Side-chain replacements in an antibody Fv against a Gag-Pol polyprotein

The surface covered by this antibody Fv was mostly helical, and belonged to a sequence from the Gag-Pol polyprotein of Tanacetum cinerariifolium. One part offered nonpolar side chains set among polar ones, while the other, a short helix with its flanking loops, offered an aspartate, a tyrosine and exposed backbone. All structures, and every gain, loss or tie in binding, were computed rather than measured.

Target sequence: MEASSKDRPPMLAPGNYVQWKSRIKRYIDNKPNHELIHYCLENPPYELGWKDKEVPTSEGSLVTKTERVNETYKNVSQDIRDQLNAEAEAVQIILTRIDNDIYSTVDACPNACEMWKAIERLK

Starting Fv: VH: QVQLVQSGAEVKKPGSSVKVSCKASGGTNIGAFIHWVRQAPGQGLEWIGRIFLALGNTNYNQKFKGRATITADKSTSTAYMELSSLRSEDTAVYYCARGGSGNRSLLAYWGQGTLVTVSS VL: QIQLTQSPSSLSASVGDRVTITCSASSSVNNLYWYQQKPGKAPKAWIYYTSKLESGVPSRFSGSGSGTDYTLTISSLQPEDFATYYCQQFDYNLVTFGGGTKVEIK

Co-folded model of the target and the binder:
């Protein structure tokens, strides 16, 4: 939490969707990772899981093998961690500015992109 | 499969502090809130507060403001709850809990609980 | 802060009975959540969004309500339903639990 309450977007309410959307986007623009957060509003997130990865058969070898790896936040690349951080932040930004009457509908969405679409449909 | 594993039981004297840990594993946890809930013997559930693992921002039950401090280590997906100025009525099982993936207001996953006993 | 009052605090009923537990909020809430807790164990999420059953919850359980008044109903009580049930609300980043209702079989 880095901004005072006066800098935060208003709560979403009847009749203020355009203003709310604009204020959300401006709030995001003040973030160091704003490009990734904006991306998360339009695109589904990276999903951790079991992945096939090419690893060397021995140190320095050009010959590789396919190994199944269960991805965790700790064992993925920094680029993937940055995407996951931006997704988590996007979800938080949206949910803290949603009124109680639609909170459960928005909270039911699995990611920020779906929340963004659901809000547009509701208003 | 999300799992929450808490630190072991503690015996404390009045006036001291306790710090309980909660490590989340399985799934993507940094986008979740970790909540702390306690239960005194024979009593109901009492919410202490929560922390958002990704950003470290917190919300507290006003009853515990000034005594409870909730922190997190994002790299290990571990939350901590420290309660200071302990009294005998702080004797309780302390739980951590995590919201669901598609319902973040529901405490879907619970740790095993940590018994904290405060006695002279 | 919203307070939740559960009623009754305890009850005793026979296998096969219909059981109803109430949860009253001090001011209007939009949704209510229910947890089952057995002795010596952590609570389990049971009902969310007032009426939706968590995975694995038997269909004899149901939830309903709106505004300030909510219920959990067990249509035909079974021996494994002996537990304490808690209601919970979420309002603007804050969580409140009800005092619990202990259900005893017999």
């Amino acid at each position: 939490m880095e901004a005072s309450s006066k800098d935060r977007p208003p709560m979403l309410a009847p009749g203020n969707y355009v203003q709310w959307k604009s204020r959300i986007k401006r709030y995001i623009d003040n973030k160091p990772n704003h490009e990734l957060i904006h991306y998360c509003l339009e695109n589904p997130p990276y999903e951790l899981g079991w992945k096939d990865k090419e690893v060397p058969t021995s140190e320095g070898s050009l010959v590789t093998k396919t190994e199944r790896v269960n991805e965790t936040y700790k064992n993925v690349s920094q680029d993937i961690r940055d995407q996951l951080n931006a997704e988590a932040e996007a979800v938080q930004i949206i949910l803290t500015r949603i009124d109680n009457d639609i909170y459960s509908t928005v909270d039911a969405c699995p990611n920020a992109c779906e929340m963004w679409k659901a809000i547009e449909r509701l208003k | 499969q999300v799992q929450l594993v808490q630190s072991g039981a503690e015996v404390k004297k009045p006036g001291s502090s306790v710090k309980v840990s909660c490590k989340a594993s399985g799934g993507t946890n940094i986008g979740a809130f970790i909540h702390w809930v306690r239960q005194a013997p024979g009593q109901g559930l009492e919410w202490i507060g929560r922390i958002f693992l990704a950003l470290g921002n917190t919300n507290y039950n006003q009853k515990f403001k000034g005594r409870a401090t909730i922190t997190a280590d994002k790299s290990t997906s571990t939350a901590y709850m420290e309660l200071s100025s302990l009294r005998s009525e702080d004797t309780a099982v302390y739980y951590c809990a995590r919201g669901g993936s598609g319902n973040r207001s529901l405490l879907a996953y619970w740790g095993q609980g940590t018994l904290v006993t405060v006695s002279s | 802060q919203i307070q939740l009052t559960q009623s009754p605090s305890s009850l005793s009923a026979s296998v096969g009975d219909r059981v109803t537990i109430t949860c009253s909020a001090s001011s209007s809430v939009n949704n209510l959540y229910w947890y089952q807790q057995k002795p010596g164990k952590a609570p389990k999420a049971w009902i969310y969004y007032t009426s939706k059953l968590e995975s694995g919850v038997p269909s004899r359980f149901s939830g309903s309500g709106s505004g300030t008044d909510y219920t959990l109903t067990i249509s035909s009580l079974q021996p494994e339903d002996f537990a304490t049930y808690y209601c919970q609300q979420f309002d603007y980043n804050l969580v409140t639990f009800g005092g619990g209702t202990k259900v005893e079989i017999k």

Numbering is sequential along each chain, with Fv residues marked as heavy-chain or light-chain. In the starting model, heavy-chain I30, F33, F52 and L55 covered target Y73 and the helix running through L84 to Q92. Heavy-chain R104, in CDR-H3, formed a salt bridge with target D107, and the light-chain loops gathered around target N100, Y103 and S104. Each variant was made from the best design so far, called the reference, and compared with it.

For the Fv carrying light-chain N31->I, association with the target was predicted to be favored over the starting design. The CDR-L1 asparagine had hydrogen-bonded to target S104, and isoleucine packed against that serine instead. Nonpolar contact apparently suited this spot, even though heavy-chain S105 lost its hydrogen bonds to target D107 and light-chain Y92 left target M11. This variant became the reference.

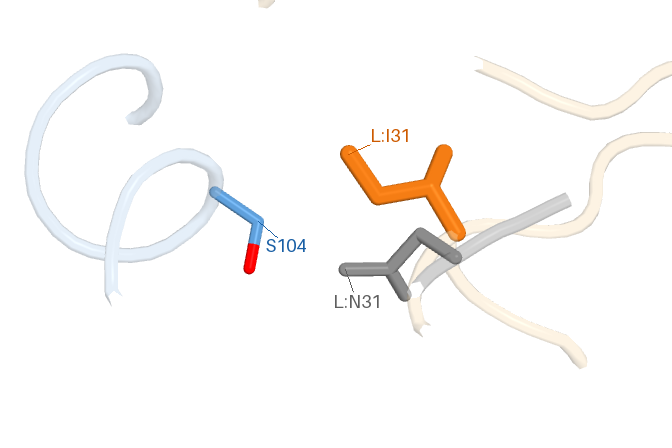
Light-chain N31->I is shown beside target S104, with the old side chain gray, the new one orange and the target's residues blue. Here and below, any dashes link polar atoms that lie close in one sampled model; the text follows the consensus of the predictions, so the two can differ.

With light-chain N30->S, the modelled Fv bound the target less readily. In the reference, this CDR-L1 asparagine only grazed target N100 and D101, whereas serine rested against N100 and hydrogen-bonded to D101. Light-chain I31 and Y92 gained contacts too, so the contacts did not explain the decline. Asparagine stayed.

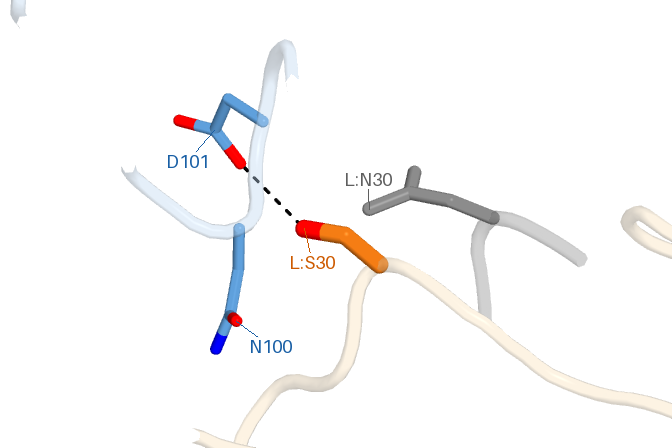
Light-chain N30->S is shown with target N100 and D101.

Next came heavy-chain R50->D, which tended to worsen predicted binding. The CDR-H2 arginine had lain just within reach of target Y103, and aspartate made no lasting contact with the target. Light-chain I31 meanwhile shifted from target S104 to Y103. Shortening the side chain and reversing its charge may have disturbed the neighboring loops, and the replacement was dropped.

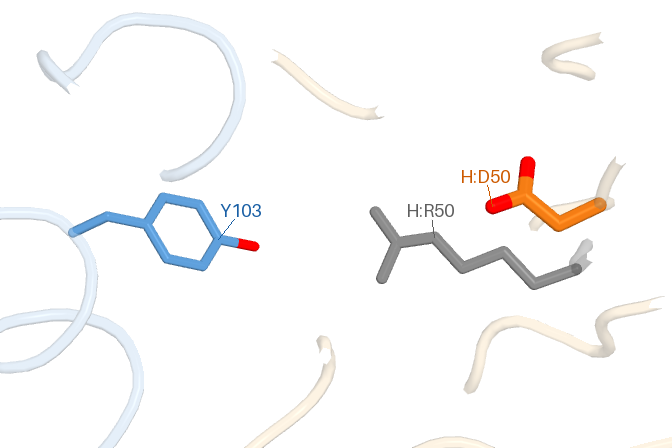
Heavy-chain R50->D is shown with target Y103.

Light-chain Y49->L improved computed binding. The CDR-L2 tyrosine had leaned on target S104 and hydrogen-bonded to its backbone, while leucine hardly reached it. Elsewhere, however, heavy-chain N103 gained a backbone-to-backbone hydrogen bond with target D107. One reading is that removing the ring let CDR-H3 settle better against the target. The leucine joined light-chain I31 in the reference.

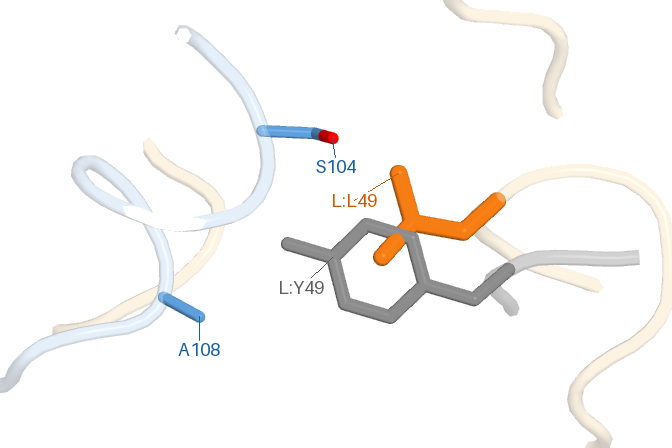
Light-chain Y49->L is shown with target S104 and A108.

Given heavy-chain G102->F, the variant was expected to fall far short of the reference in binding. This CDR-H3 glycine had skirted target D107, A108 and C109. Phenylalanine lay against target A108 and P110, but the backbone bond from heavy-chain N103 to target D107 disappeared, as did the contact of heavy-chain F33 with target Q92. The bulky ring probably displaced the loop, and glycine was kept.

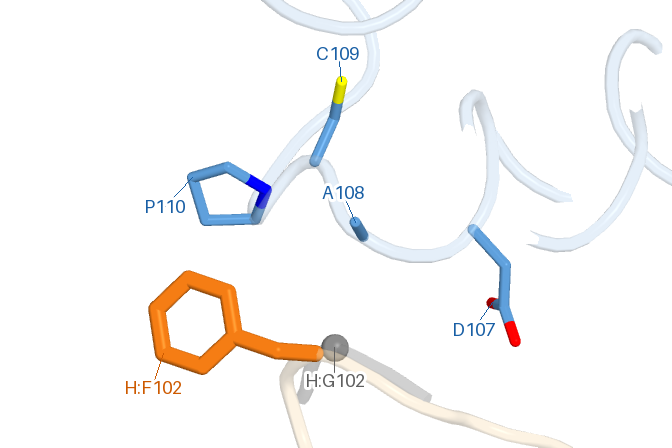
Heavy-chain G102->F is shown with target D107, A108, C109 and P110.

Heavy-chain N103->H was expected to lower affinity sharply. Histidine gave up the asparagine's backbone hydrogen bond with target D107 and kept only a glancing contact there. Heavy-chain G102 bonded to the backbone of target A108 instead, while heavy-chain F33 and K74 came away from target Q92 and Y73, respectively. Since a side-chain replacement altered backbone bonding, the asparagine may have helped shape CDR-H3. The reference stood.

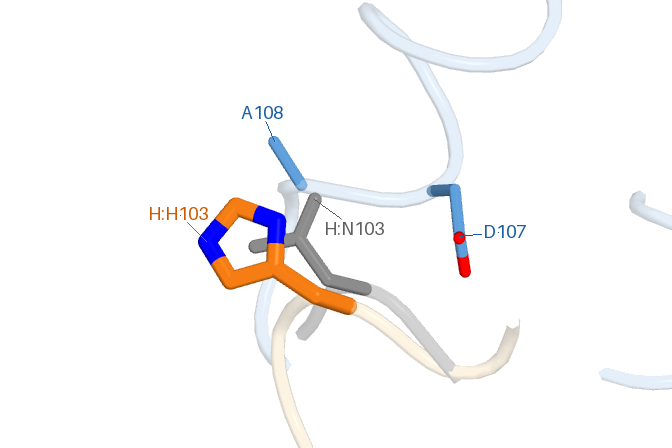
Heavy-chain N103->H is shown with target D107 and A108.

For the Fv carrying light-chain F90->V, predicted association was strongly disfavored relative to the reference. The CDR-L3 phenylalanine had packed against target Y103. The variant could not be placed reliably on the target, so its contacts were unknown, although valine was plausibly too short to stand in for an aromatic ring. Phenylalanine was retained.

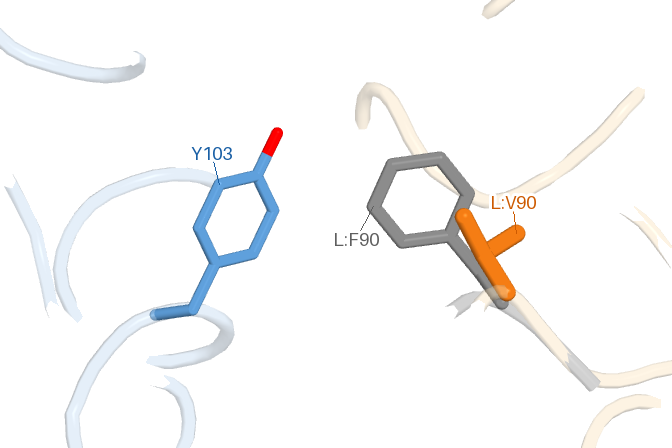
Light-chain F90->V is shown near target Y103, with the variant superimposed on the reference's pose.

With heavy-chain N57->Y, the Fv was predicted to bind less readily. The CDR-H2 asparagine had only brushed target Q92. Tyrosine made fuller contact with that glutamine, but heavy-chain F33 lost its own. The new ring may have crowded a part of the helix that was already covered, and it was not carried forward.

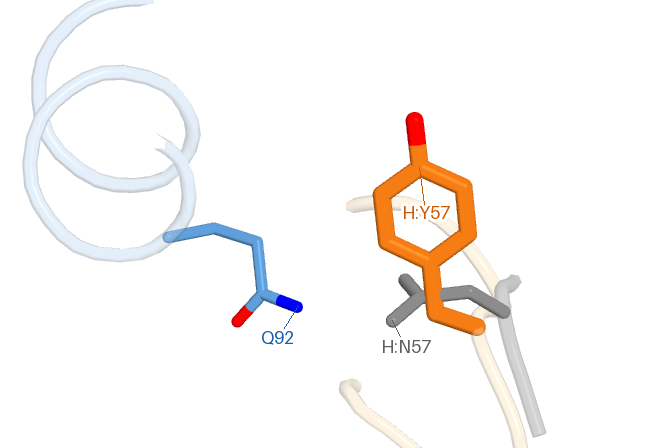
Heavy-chain N57->Y is shown with target Q92.

Then came heavy-chain G102->S, which tended to leave computed binding about where it was. Serine turned the glycine's loose approach to target D107, A108 and C109 into packing against A108, with no contacts lost elsewhere. Set beside the phenylalanine result, this suggested room for a small side chain but little benefit from one. The reference kept its glycine.

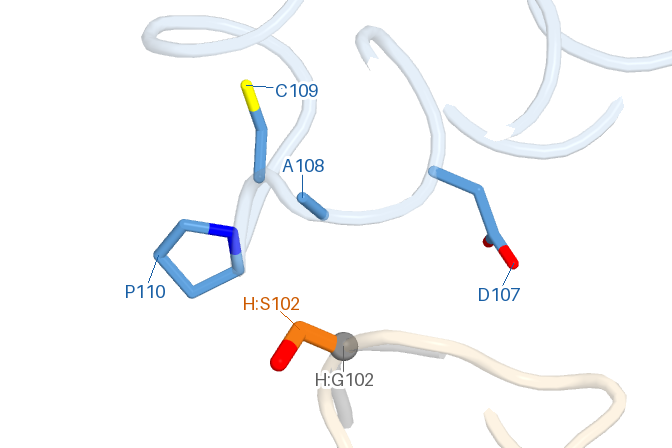
Heavy-chain G102->S is shown with target D107, A108, C109 and P110.

Heavy-chain I30->Y greatly weakened predicted binding. The CDR-H1 isoleucine had nestled against target Y73, L84 and N85, and tyrosine kept Y73 and L84 but lost N85. Farther off, heavy-chain F33 parted from target Q92, and heavy-chain N103 lost its backbone bond to target D107. Such scattered losses suggested that the Fv had shifted to accommodate the longer side chain. Isoleucine remained.

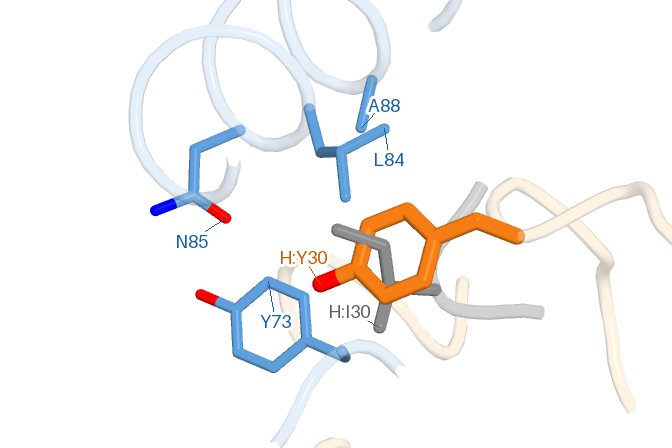
Heavy-chain I30->Y is shown with target Y73, L84, N85 and A88.

Given heavy-chain N103->R, the variant was expected to bind far less well than the reference. Despite its positive charge, arginine scarcely met target D107, and the asparagine's backbone bond was gone. Heavy-chain R104 also lost its hydrogen bond to the backbone of target P110. As with histidine, the loop seemed to have been unsettled, and some new light-chain contacts evidently did not compensate. The replacement was discarded.

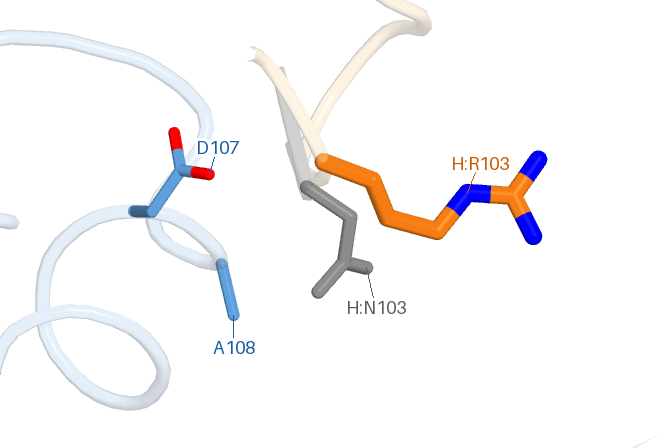
Heavy-chain N103->R is shown with target D107 and A108.

Heavy-chain F52->T was expected to reduce affinity substantially. The CDR-H2 phenylalanine had spanned target A88 and Q92, a helical turn apart, whereas threonine made only marginal contact with Q92. Heavy-chain L55 moved onto target A88 and heavy-chain K74 hydrogen-bonded to target N85, but heavy-chain F33 lost target Q92. A small polar side chain was probably poor cover for this helix face, and phenylalanine stayed.

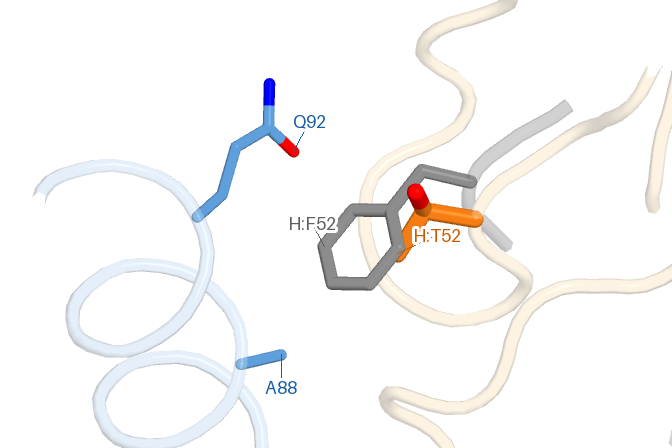
Heavy-chain F52->T is shown with target A88 and Q92.

For the Fv carrying heavy-chain N103->K, modelled association was much less favorable than for the reference. Lysine likewise traded the backbone bond with target D107 for a faint contact. Heavy-chain R104 lost both its packing against target V91 and its bond to the backbone of target P110. This strengthened the inference that larger side chains here distorted CDR-H3, and asparagine was kept.

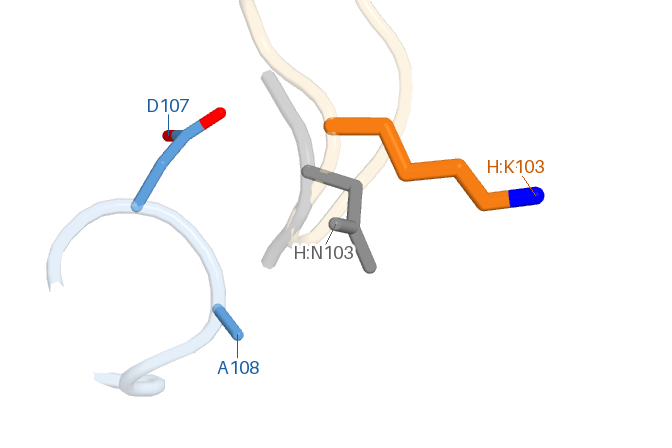
Heavy-chain N103->K is shown with target D107 and A108.

With heavy-chain G31->L, the Fv was predicted to bind more readily. The CDR-H1 glycine had hardly reached target A88, while leucine lay against target P45, L84, E87 and A88, apparently filling vacant space. Heavy-chain T28 and L55 gained packing against target L84 and A88, respectively, and heavy-chain K74, in the framework, hydrogen-bonded to target N85. Heavy-chain F33 lost target Q92 here too, so that loss alone was unlikely to explain the earlier declines. The leucine was carried forward.

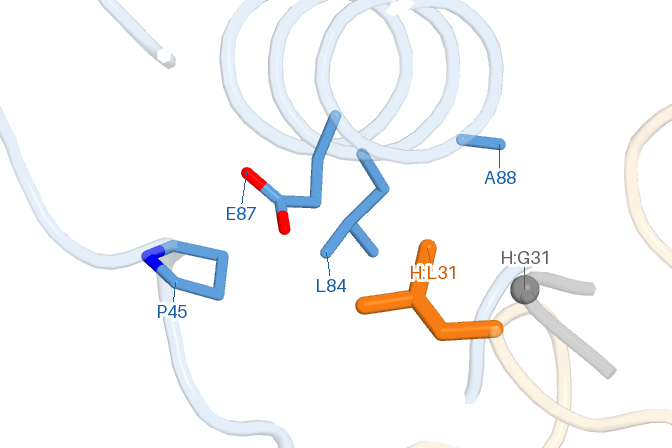
Heavy-chain G31->L is shown with target P45, L84, E87 and A88.

The best design overall combined light-chain N31->I, light-chain Y49->L and heavy-chain G31->L. Its predicted binding was far better than that of the start, and its interface was modelled with confidence.

Final Fv: VH: QVQLVQSGAEVKKPGSSVKVSCKASGGTNILAFIHWVRQAPGQGLEWIGRIFLALGNTNYNQKFKGRATITADKSTSTAYMELSSLRSEDTAVYYCARGGSGNRSLLAYWGQGTLVTVSS VL: QIQLTQSPSSLSASVGDRVTITCSASSSVNILYWYQQKPGKAPKAWIYLTSKLESGVPSRFSGSGSGTDYTLTISSLQPEDFATYYCQQFDYNLVTFGGGTKVEIK

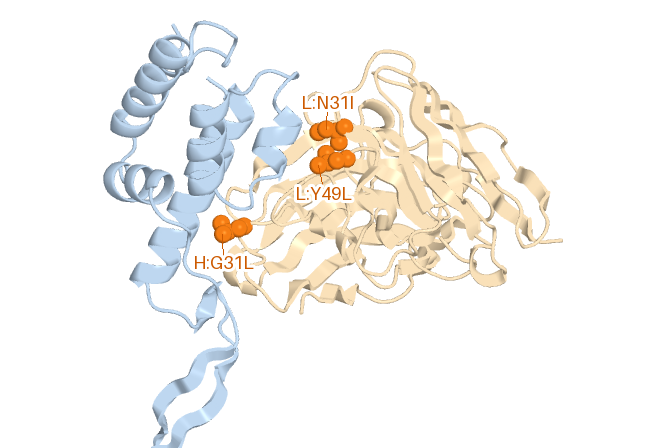
The whole final complex is shown with the target pale blue, the Fv pale orange and the side chains that differ from the start as orange spheres.

Taken together, the predictions favored well-fitted nonpolar cover along the target helix from L84 to Q92, with aliphatic side chains at heavy-chain 30 and 31 and an aromatic ring at heavy-chain 52. Around target D107 they favored glycine or serine at heavy-chain 102 and asparagine at 103, next to the salt-bridging heavy-chain R104, which was never itself replaced. Near target Y103 and S104 they favored light-chain I31, L49 and F90. They argued against bulk at heavy-chain 102, larger basic side chains at heavy-chain 103, tyrosine at heavy-chain 30 or 57, and shrinking heavy-chain F52 or light-chain F90. They also favored keeping heavy-chain R50 over aspartate and light-chain N30 over serine, a reminder that added contacts alone were an unreliable guide to predicted binding.